Interviewer: The target is a four helix bundle protein from Chloroflexota.

Target sequence: MNDQTAGQNTDAGIEGLLVWRKAIDLAVYLCHDVLPTFPDYERYALANQLRRSVQSVPANIAEGYGRFYYQEAVRFCYIARGSLEETRTHLVLASRLGYINTDVFQQLDRHAVEIRSLLNGYISFLKRSKRGINEPGSTINEPSGFYSTDSLEDLDESSLPQNSEPIDSELDSE

Starting minibinder: SLESRGEAEMAFHLLQNFERNGGDDEEEGEDLEEFLEEFIADPEADEESKAFARASLRRLRRVRAAARAR

Computed backbone of the complex, before any changes:
Amino acid sequence: MNDQTAGQNTDAGIEGLLVWRKAIDLAVYLCHDVLPTFPDYERYALANQLRRSVQSVPANIAEGYGRFYYQEAVRFCYIARGSLEETRTHLVLASRLGYINTDVFQQLDRHAVEIRSLLNGYISFLKRSKRGINEPGSTINEPSGFYSTDSLEDLDESSLPQNSEPIDSELDSE
Amino acid sequence: SLESRGEAEMAFHLLQNFERNGGDDEEEGEDLEEFLEEFIADPEADEESKAFARASLRRLRRVRAAARAR
């Protein structure tokens, strides 16, 4: 990436944000250079899932960038981070299925971890600032229940075998 | 660190919102300016992130000055 804008904070809009540029670069590389090498039978399966999740990362960063209220911006940062972790999980699967070699996987995953670190800085800043206390939806950042931090994806034990547990390997063991 | 750069970029995002509101929330402008000054002074922050924050601080000061002139 051309880094001429790295030290300049101009009216480039969202392109001035390193997190967005890195997310776009990851999505472009994955969609253009990596996913086309997957087997054809994955085109509408794992390759499609990876394409959707990685493209959602910069899209949700952009959505938060356009929001006026703190709480809405934070919500989209959480969604972007979730899409990023979904992408990382799909990359692990692609690597273990042999679709990408270890060096490519590590490069992609390191890129994703960098984006996550930037998003965590975003979220950390917002949580410290407290400016959103008076905004509509100010309770979005206070899961309670109070503080049910039960990241619900999952505490639905009924869908237990987290998608990171390869269900296919269970199938293989038969 | 990239987490520190993310903090600086979020401050820039909020600066843009502050600009859209005409810079009228004096407490918000004060909080953003203090954050940016502390960030630029932090030896743990990398130089690229500090350069980004310095540009944000200059822009914030212009917006605040314009709001006070009204």

Designer: Every structure and binding outcome here is predicted, not measured.

Interviewer: What does M10F/N21R do?

Designer: Binder Met10 rests on target Tyr122, Phe125 and Leu126, and Asn21 on Phe68. Predicted affinity increases, making this the parent. The pose shifts, and Phe10 also reaches Leu17, while Arg21 has no consistent partner. Wider hydrophobic coverage may help, though neither mutation appears alone.

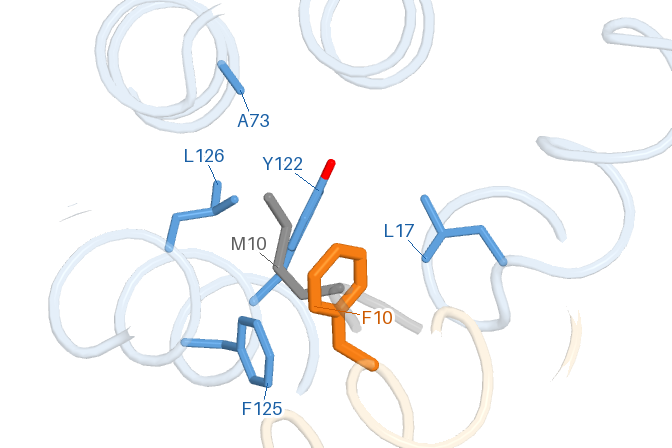
M10F near Leu17, Tyr122, Phe125 and Leu126, with the old side chain gray, the new orange and target residues blue. Only one of the repeated predictions is pictured each time, with dashes for its possible hydrogen bonds; the text goes by what most predictions agree on, which may be fewer bonds.

Interviewer: What about F10D/R21F?

Designer: Binder Phe10 covers that hydrophobic patch, and Arg21 is largely free. The design ranks far lower, with no reliable placement on the target. Burying a carboxylate among nonpolar side chains is probably costly.

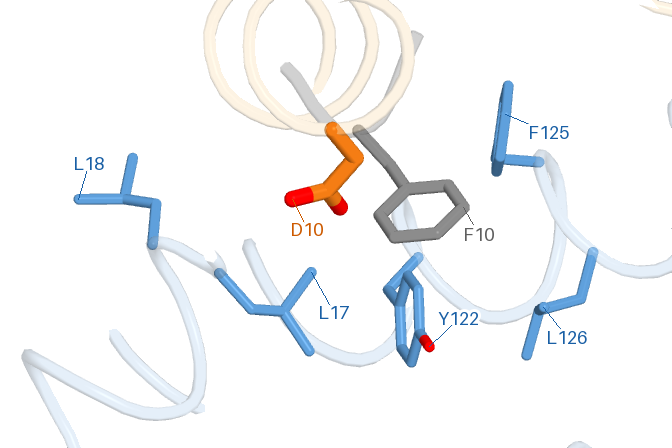
F10D beside target Leu17, Tyr122, Phe125 and Leu126.

Interviewer: And R5E/E9S/E38D?

Designer: Binder Arg5 pairs with target Glu114, touches Leu118 and lies near the like-charged Lys22. Glu9 meets Leu18, and Glu38 has no regular contact. This is expected to be a weaker binder. Glu5 and Ser9 keep the leucine contacts, and Asp38 grazes Arg128. Losing the Glu114 pairing, or Phe10's contact with Leu126, may contribute.

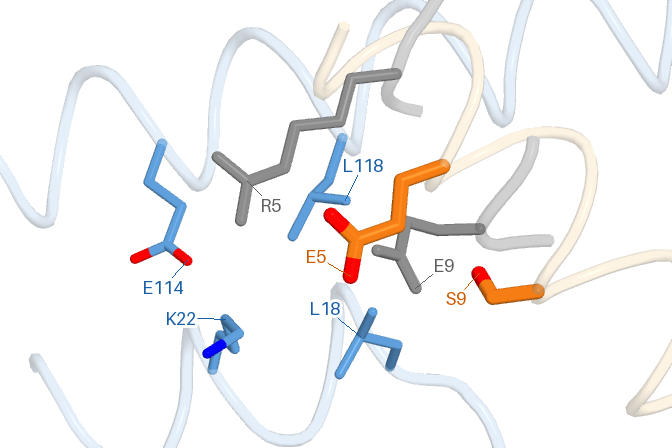
R5E and E9S with target Leu18, Lys22, Glu114 and Leu118.

Interviewer: How does E7Q/E9R fare?

Designer: Binder Glu7 lies over target Gly121, hydrogen-bonds to Ser124 and forms a salt bridge with Arg128. Glu9 touches Leu18. Predicted affinity decreases sharply, and the docking becomes uncertain. Removing both acids and adding a bulky cation may suit this surface poorly.

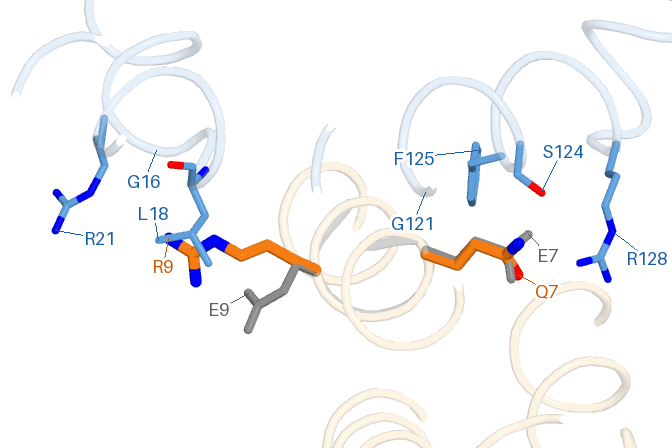
E7Q and E9R laid onto the parent's pose, near target Leu18, Ser124 and Arg128.

Interviewer: What happens with R21S/D31Y?

Designer: Binder Arg21 has no fixed partner, while Asp31 sits against target Lys130. The pair is predicted to be harmful, and no dependable pose emerges. A small acid plausibly suits this basic stretch better than an aromatic ring.

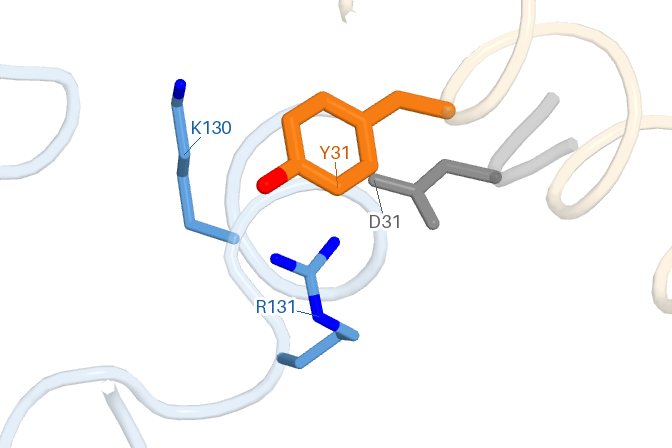
D31Y beside target Lys130 and Arg131.

Interviewer: And L2E/R5E/F35M?

Designer: Binder Leu2 touches target Ser117, Arg5 contacts Glu114 and Leu118 near Lys22, and Phe35 meets Phe125. The design ranks far higher and becomes the parent. Met35 spans Tyr70, Phe125, Arg128 and Ser129, and binder Asp31 gains a hydrogen bond to Ser129. Glu5 has no stable contact, and Glu2 sits by Glu114 despite their like charges. Methionine's flexible fit is a plausible explanation, but the three effects can't be separated.

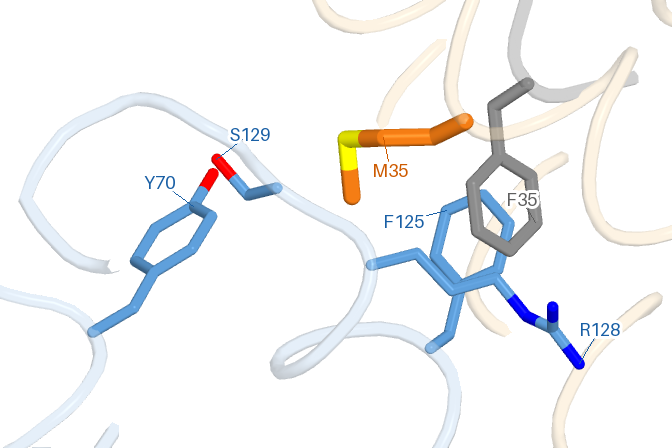
F35M among target Tyr70, Phe125, Arg128 and Ser129.

Interviewer: What comes of E2L/M35I?

Designer: Binder Glu2 adjoins target Glu114, and Met35 reaches from Tyr70 to Ser129. Predicted affinity decreases. Leu2 adds Ser117 and Leu118, but Ile35 misses Tyr70, and binder Leu32 and Leu36 leave Phe125. A shorter, branched side chain may seat the second helix less well.

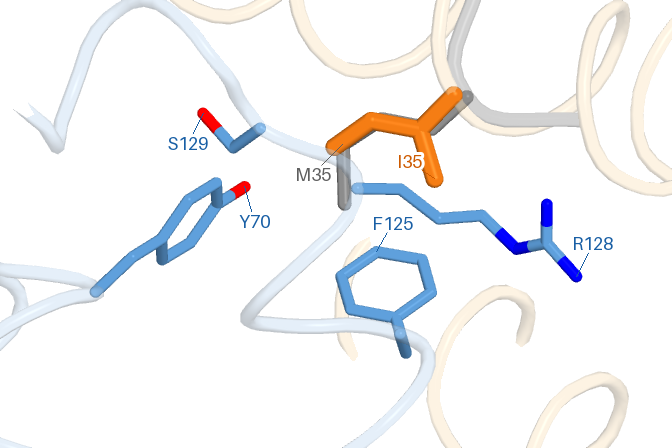
M35I with target Tyr70, Phe125, Arg128 and Ser129.

Interviewer: How about A11P/D31G?

Designer: Binder Ala11 touches target Phe125. Asp31 hydrogen-bonds to Ser129 and the Lys130 backbone, and contacts Arg131. This is expected to be a much weaker binder, without a trustworthy pose. Proline and glycine both tend to destabilize helices, and glycine also gives up the aspartate's polar contacts.

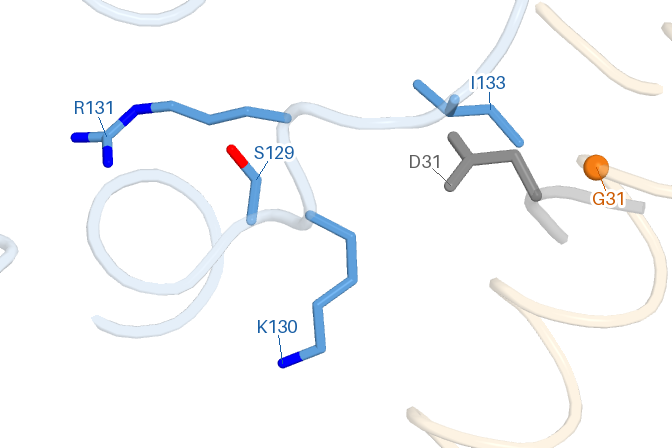
D31G near target Ser129, Lys130 and Arg131.

Interviewer: And R20K/F39N?

Designer: Binder Arg20 meets target Ala12, and Phe39 leans on Phe125 and Arg128. The design ranks much lower, and its placement is unresolved. Trading a ring for a small polar group beside Phe125 seems likelier to matter than the conservative lysine swap.

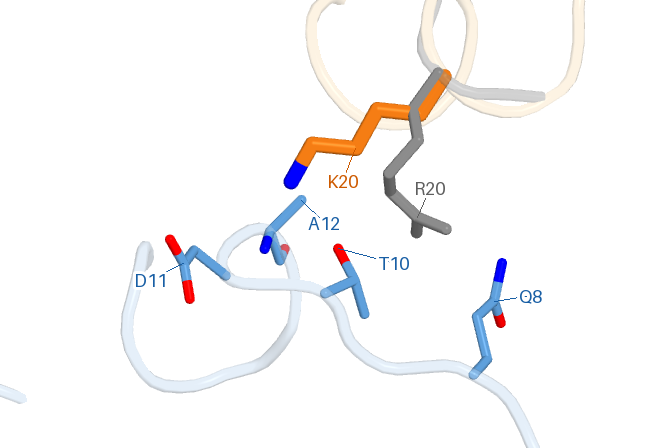
R20K laid onto the parent's pose, near target Asp11 and Ala12.

Interviewer: What does E9D/F10M give?

Designer: Binder Glu9 touches target Leu18 and hydrogen-bonds to its backbone. Phe10 covers Leu17, Tyr122, Phe125 and Leu126. The pair is predicted to be helpful, so this becomes the parent. Asp9 keeps the Leu18 bond and adds one to Tyr122, while Met10 retains all but Leu17. Binder Glu3 now bonds to Ser124, and Glu5 meets Leu18 and Leu118. The shorter acid may let the first helix settle more snugly.

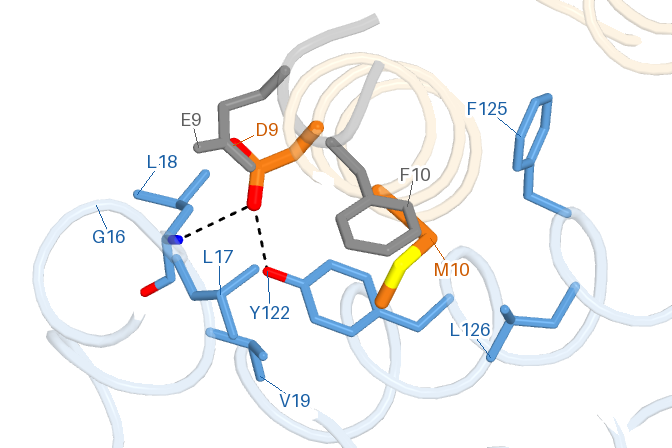
E9D and F10M with target Leu18, Tyr122, Phe125 and Leu126.

Interviewer: How does E2L/A11L compare?

Designer: Binder Glu2 is still beside target Glu114, and Ala11 against Phe125. Predicted affinity decreases steeply. Leu2 again adds Ser117 and Leu118, and Leu11 touches Phe125, but the pose moves. Binder Glu3 loses its bond to Ser124, and Glu7 its bond to the Phe125 backbone. Position 11 may lack room for leucine.

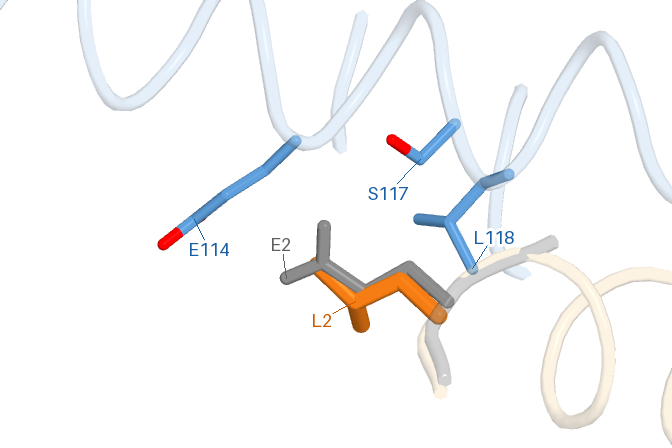
E2L beside target Glu114, Ser117 and Leu118.

Interviewer: What about L14R/E28Y?

Designer: Binder Leu14 nestles against target Tyr70, Phe125 and Leu126, and Glu28 touches Arg131. The pair is predicted to be harmless but no improvement, so the parent stays. Arg14 keeps Tyr70 and Leu126 and hydrogen-bonds to the backbone of Arg67 and Phe68. Tyr28 turns to Phe68 and Tyr70. These gains may offset the lost contacts.

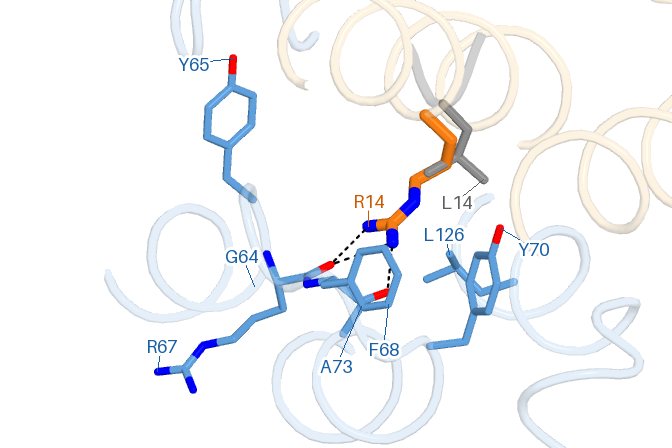
L14R near target Arg67, Phe68, Tyr70 and Leu126.

Interviewer: And E3Y/E28K?

Designer: Binder Glu3 touches target Asn120 and bonds to Ser124, while Glu28 meets Arg131. Predicted affinity is essentially unchanged, and the parent stands. Tyr3 preserves both contacts and adds Gly121, while Lys28 moves to Phe68. Neither position appears to need an acid.

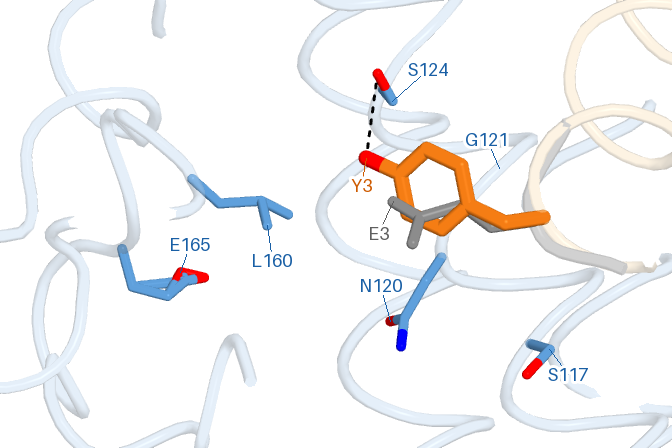
E3Y with target Asn120, Gly121 and Ser124.

Interviewer: What happens with E7Q/E27D/E38Y?

Designer: Binder Glu7 and Glu38 both form salt bridges with target Arg128, and Glu7 also contacts Gly121, Ser124 and Phe125. Glu27 has no lasting partner. The design ranks about level with the parent, which stays. Gln7 hydrogen-bonds to Arg128, Tyr38 lies against it, and Asp27 brushes Arg131. Neutral partners can apparently serve Arg128, which points to Arg9 as the likelier problem in E7Q/E9R.

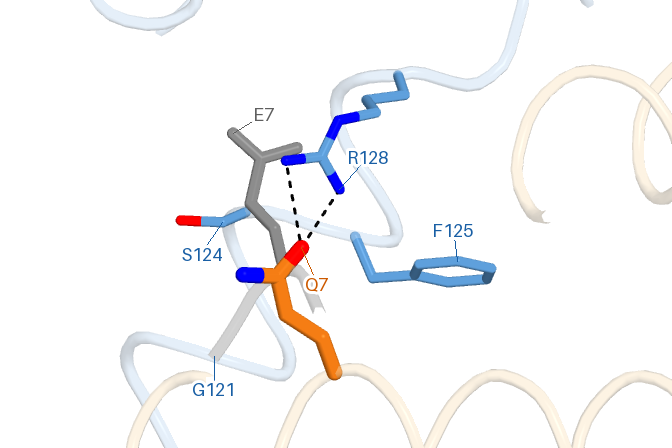
E7Q beside target Gly121, Ser124, Phe125 and Arg128.

Interviewer: How does E5A/M10F do?

Designer: Binder Glu5 rests on target Leu18 and Leu118, and Met10 on Tyr122, Phe125 and Leu126. This is expected to be a weaker binder. Ala5 hardly reaches Leu118, Phe10 gains no new partner, and binder Asp9 stops packing against Tyr122. Lost reach at position 5 may matter, and any benefit of Phe10 seems to depend on its surroundings.

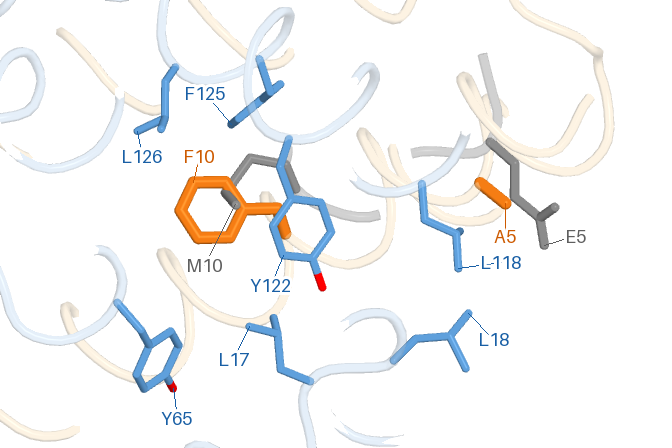
E5A and M10F with target Leu18, Leu118, Tyr122 and Phe125.

Interviewer: And E5R/L14K?

Designer: Binder Glu5 contacts the same target leucines, and Leu14 sits against Tyr70, Phe125 and Leu126. The pair is predicted to be very harmful. Arg5 keeps both leucines, but Lys14 only skims Arg67, Phe125 and Leu126. Lysine seems to surrender the packing without the backbone bonds that Arg14 finds.

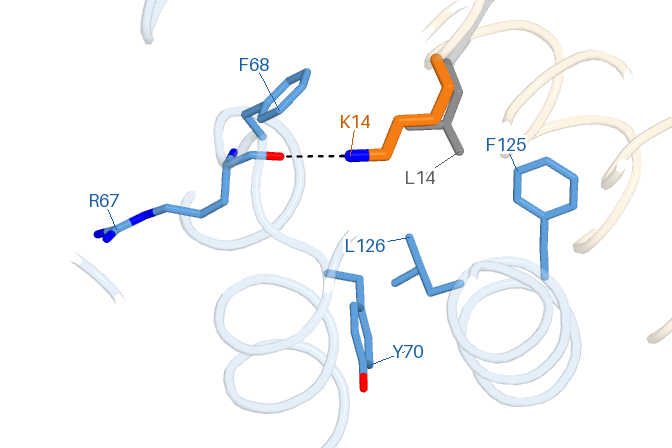
L14K near target Arg67, Tyr70, Phe125 and Leu126.

Interviewer: What about D9Y/E28I/E44L?

Designer: Binder Asp9 hydrogen-bonds to target Tyr122 and the Leu18 backbone. Glu28 touches Arg131, and Glu44, in a loop, makes no sustained contact. The design ranks lower. Tyr9 touches Leu18 and Tyr122 but makes neither bond, the likeliest cost, since Ile28 keeps Arg131 and Leu44 stays free.

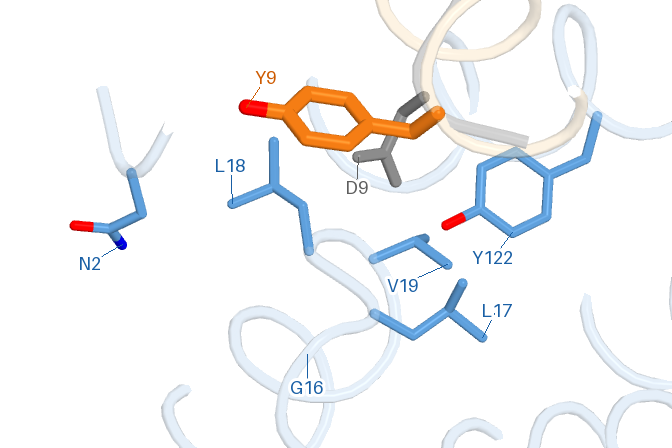
D9Y beside target Leu18 and Tyr122.

Interviewer: And E34D/E38T?

Designer: Binder Glu34 forms a salt bridge with target Lys130, and Glu38 with Arg128. Predicted affinity decreases greatly. Asp34 loses its partner, Thr38 scarcely reaches Arg128, and the pose shifts, breaking the Glu3 bond to Ser124. Since Asp34 keeps its charge and neutral Tyr38 is tolerated, insufficient length is a likely cause.

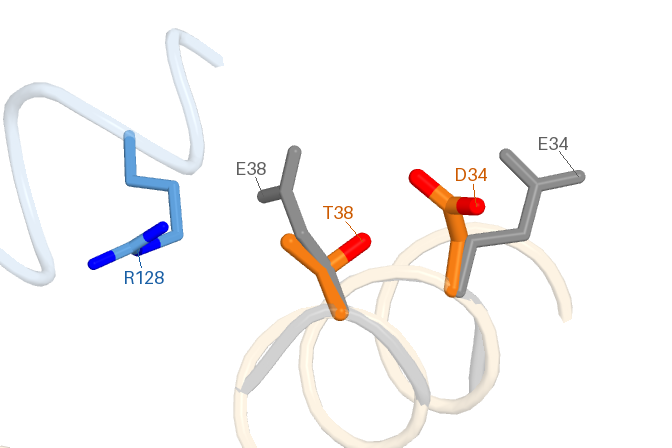
E34D/E38T near target Arg128, with the old binder laid onto the new pose.

Interviewer: Which design is best overall?

Designer: The one from E9D/F10M. It carries L2E, R5E, E9D, N21R and F35M, with Met10 restored. It is expected to be a much stronger binder than the start, and its predicted interface is confident.

Final sequence: SEESEGEADMAFHLLQNFERRGGDDEEEGEDLEEMLEEFIADPEADEESKAFARASLRRLRRVRAAARAR

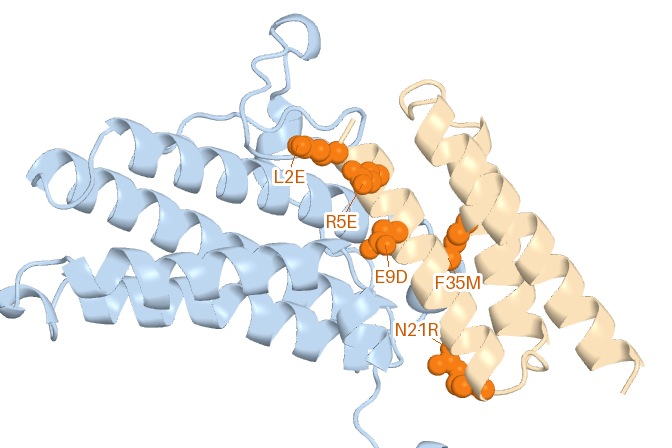
The final complex, with the target pale blue, the binder pale orange and side chains that differ from the start as orange spheres.

Interviewer: What does this target want from a binder?

Designer: The predictions favor hydrophobic cover around target Phe125 and its neighbors Tyr70, Tyr122 and Leu126. The binder supplies this with Met10, a small Ala11 and Leu14 on the first helix, and Leu32, a flexible Met35, Leu36 and Phe39 on the second.

Around that core, they favor Asp9 bonding to target Leu18 and Tyr122, Asp31 bonding to Ser129, and side chains at binder positions 34 and 38 long enough to reach Lys130 and Arg128. Positions 3 and 28 look tolerant, and glutamine can serve at 7.

They disfavor aspartate at 10, lysine at 14, asparagine at 39, bulk at 9 or 11, and proline or glycine within the contacting helices. Because every design combines mutations, each preference remains an inference.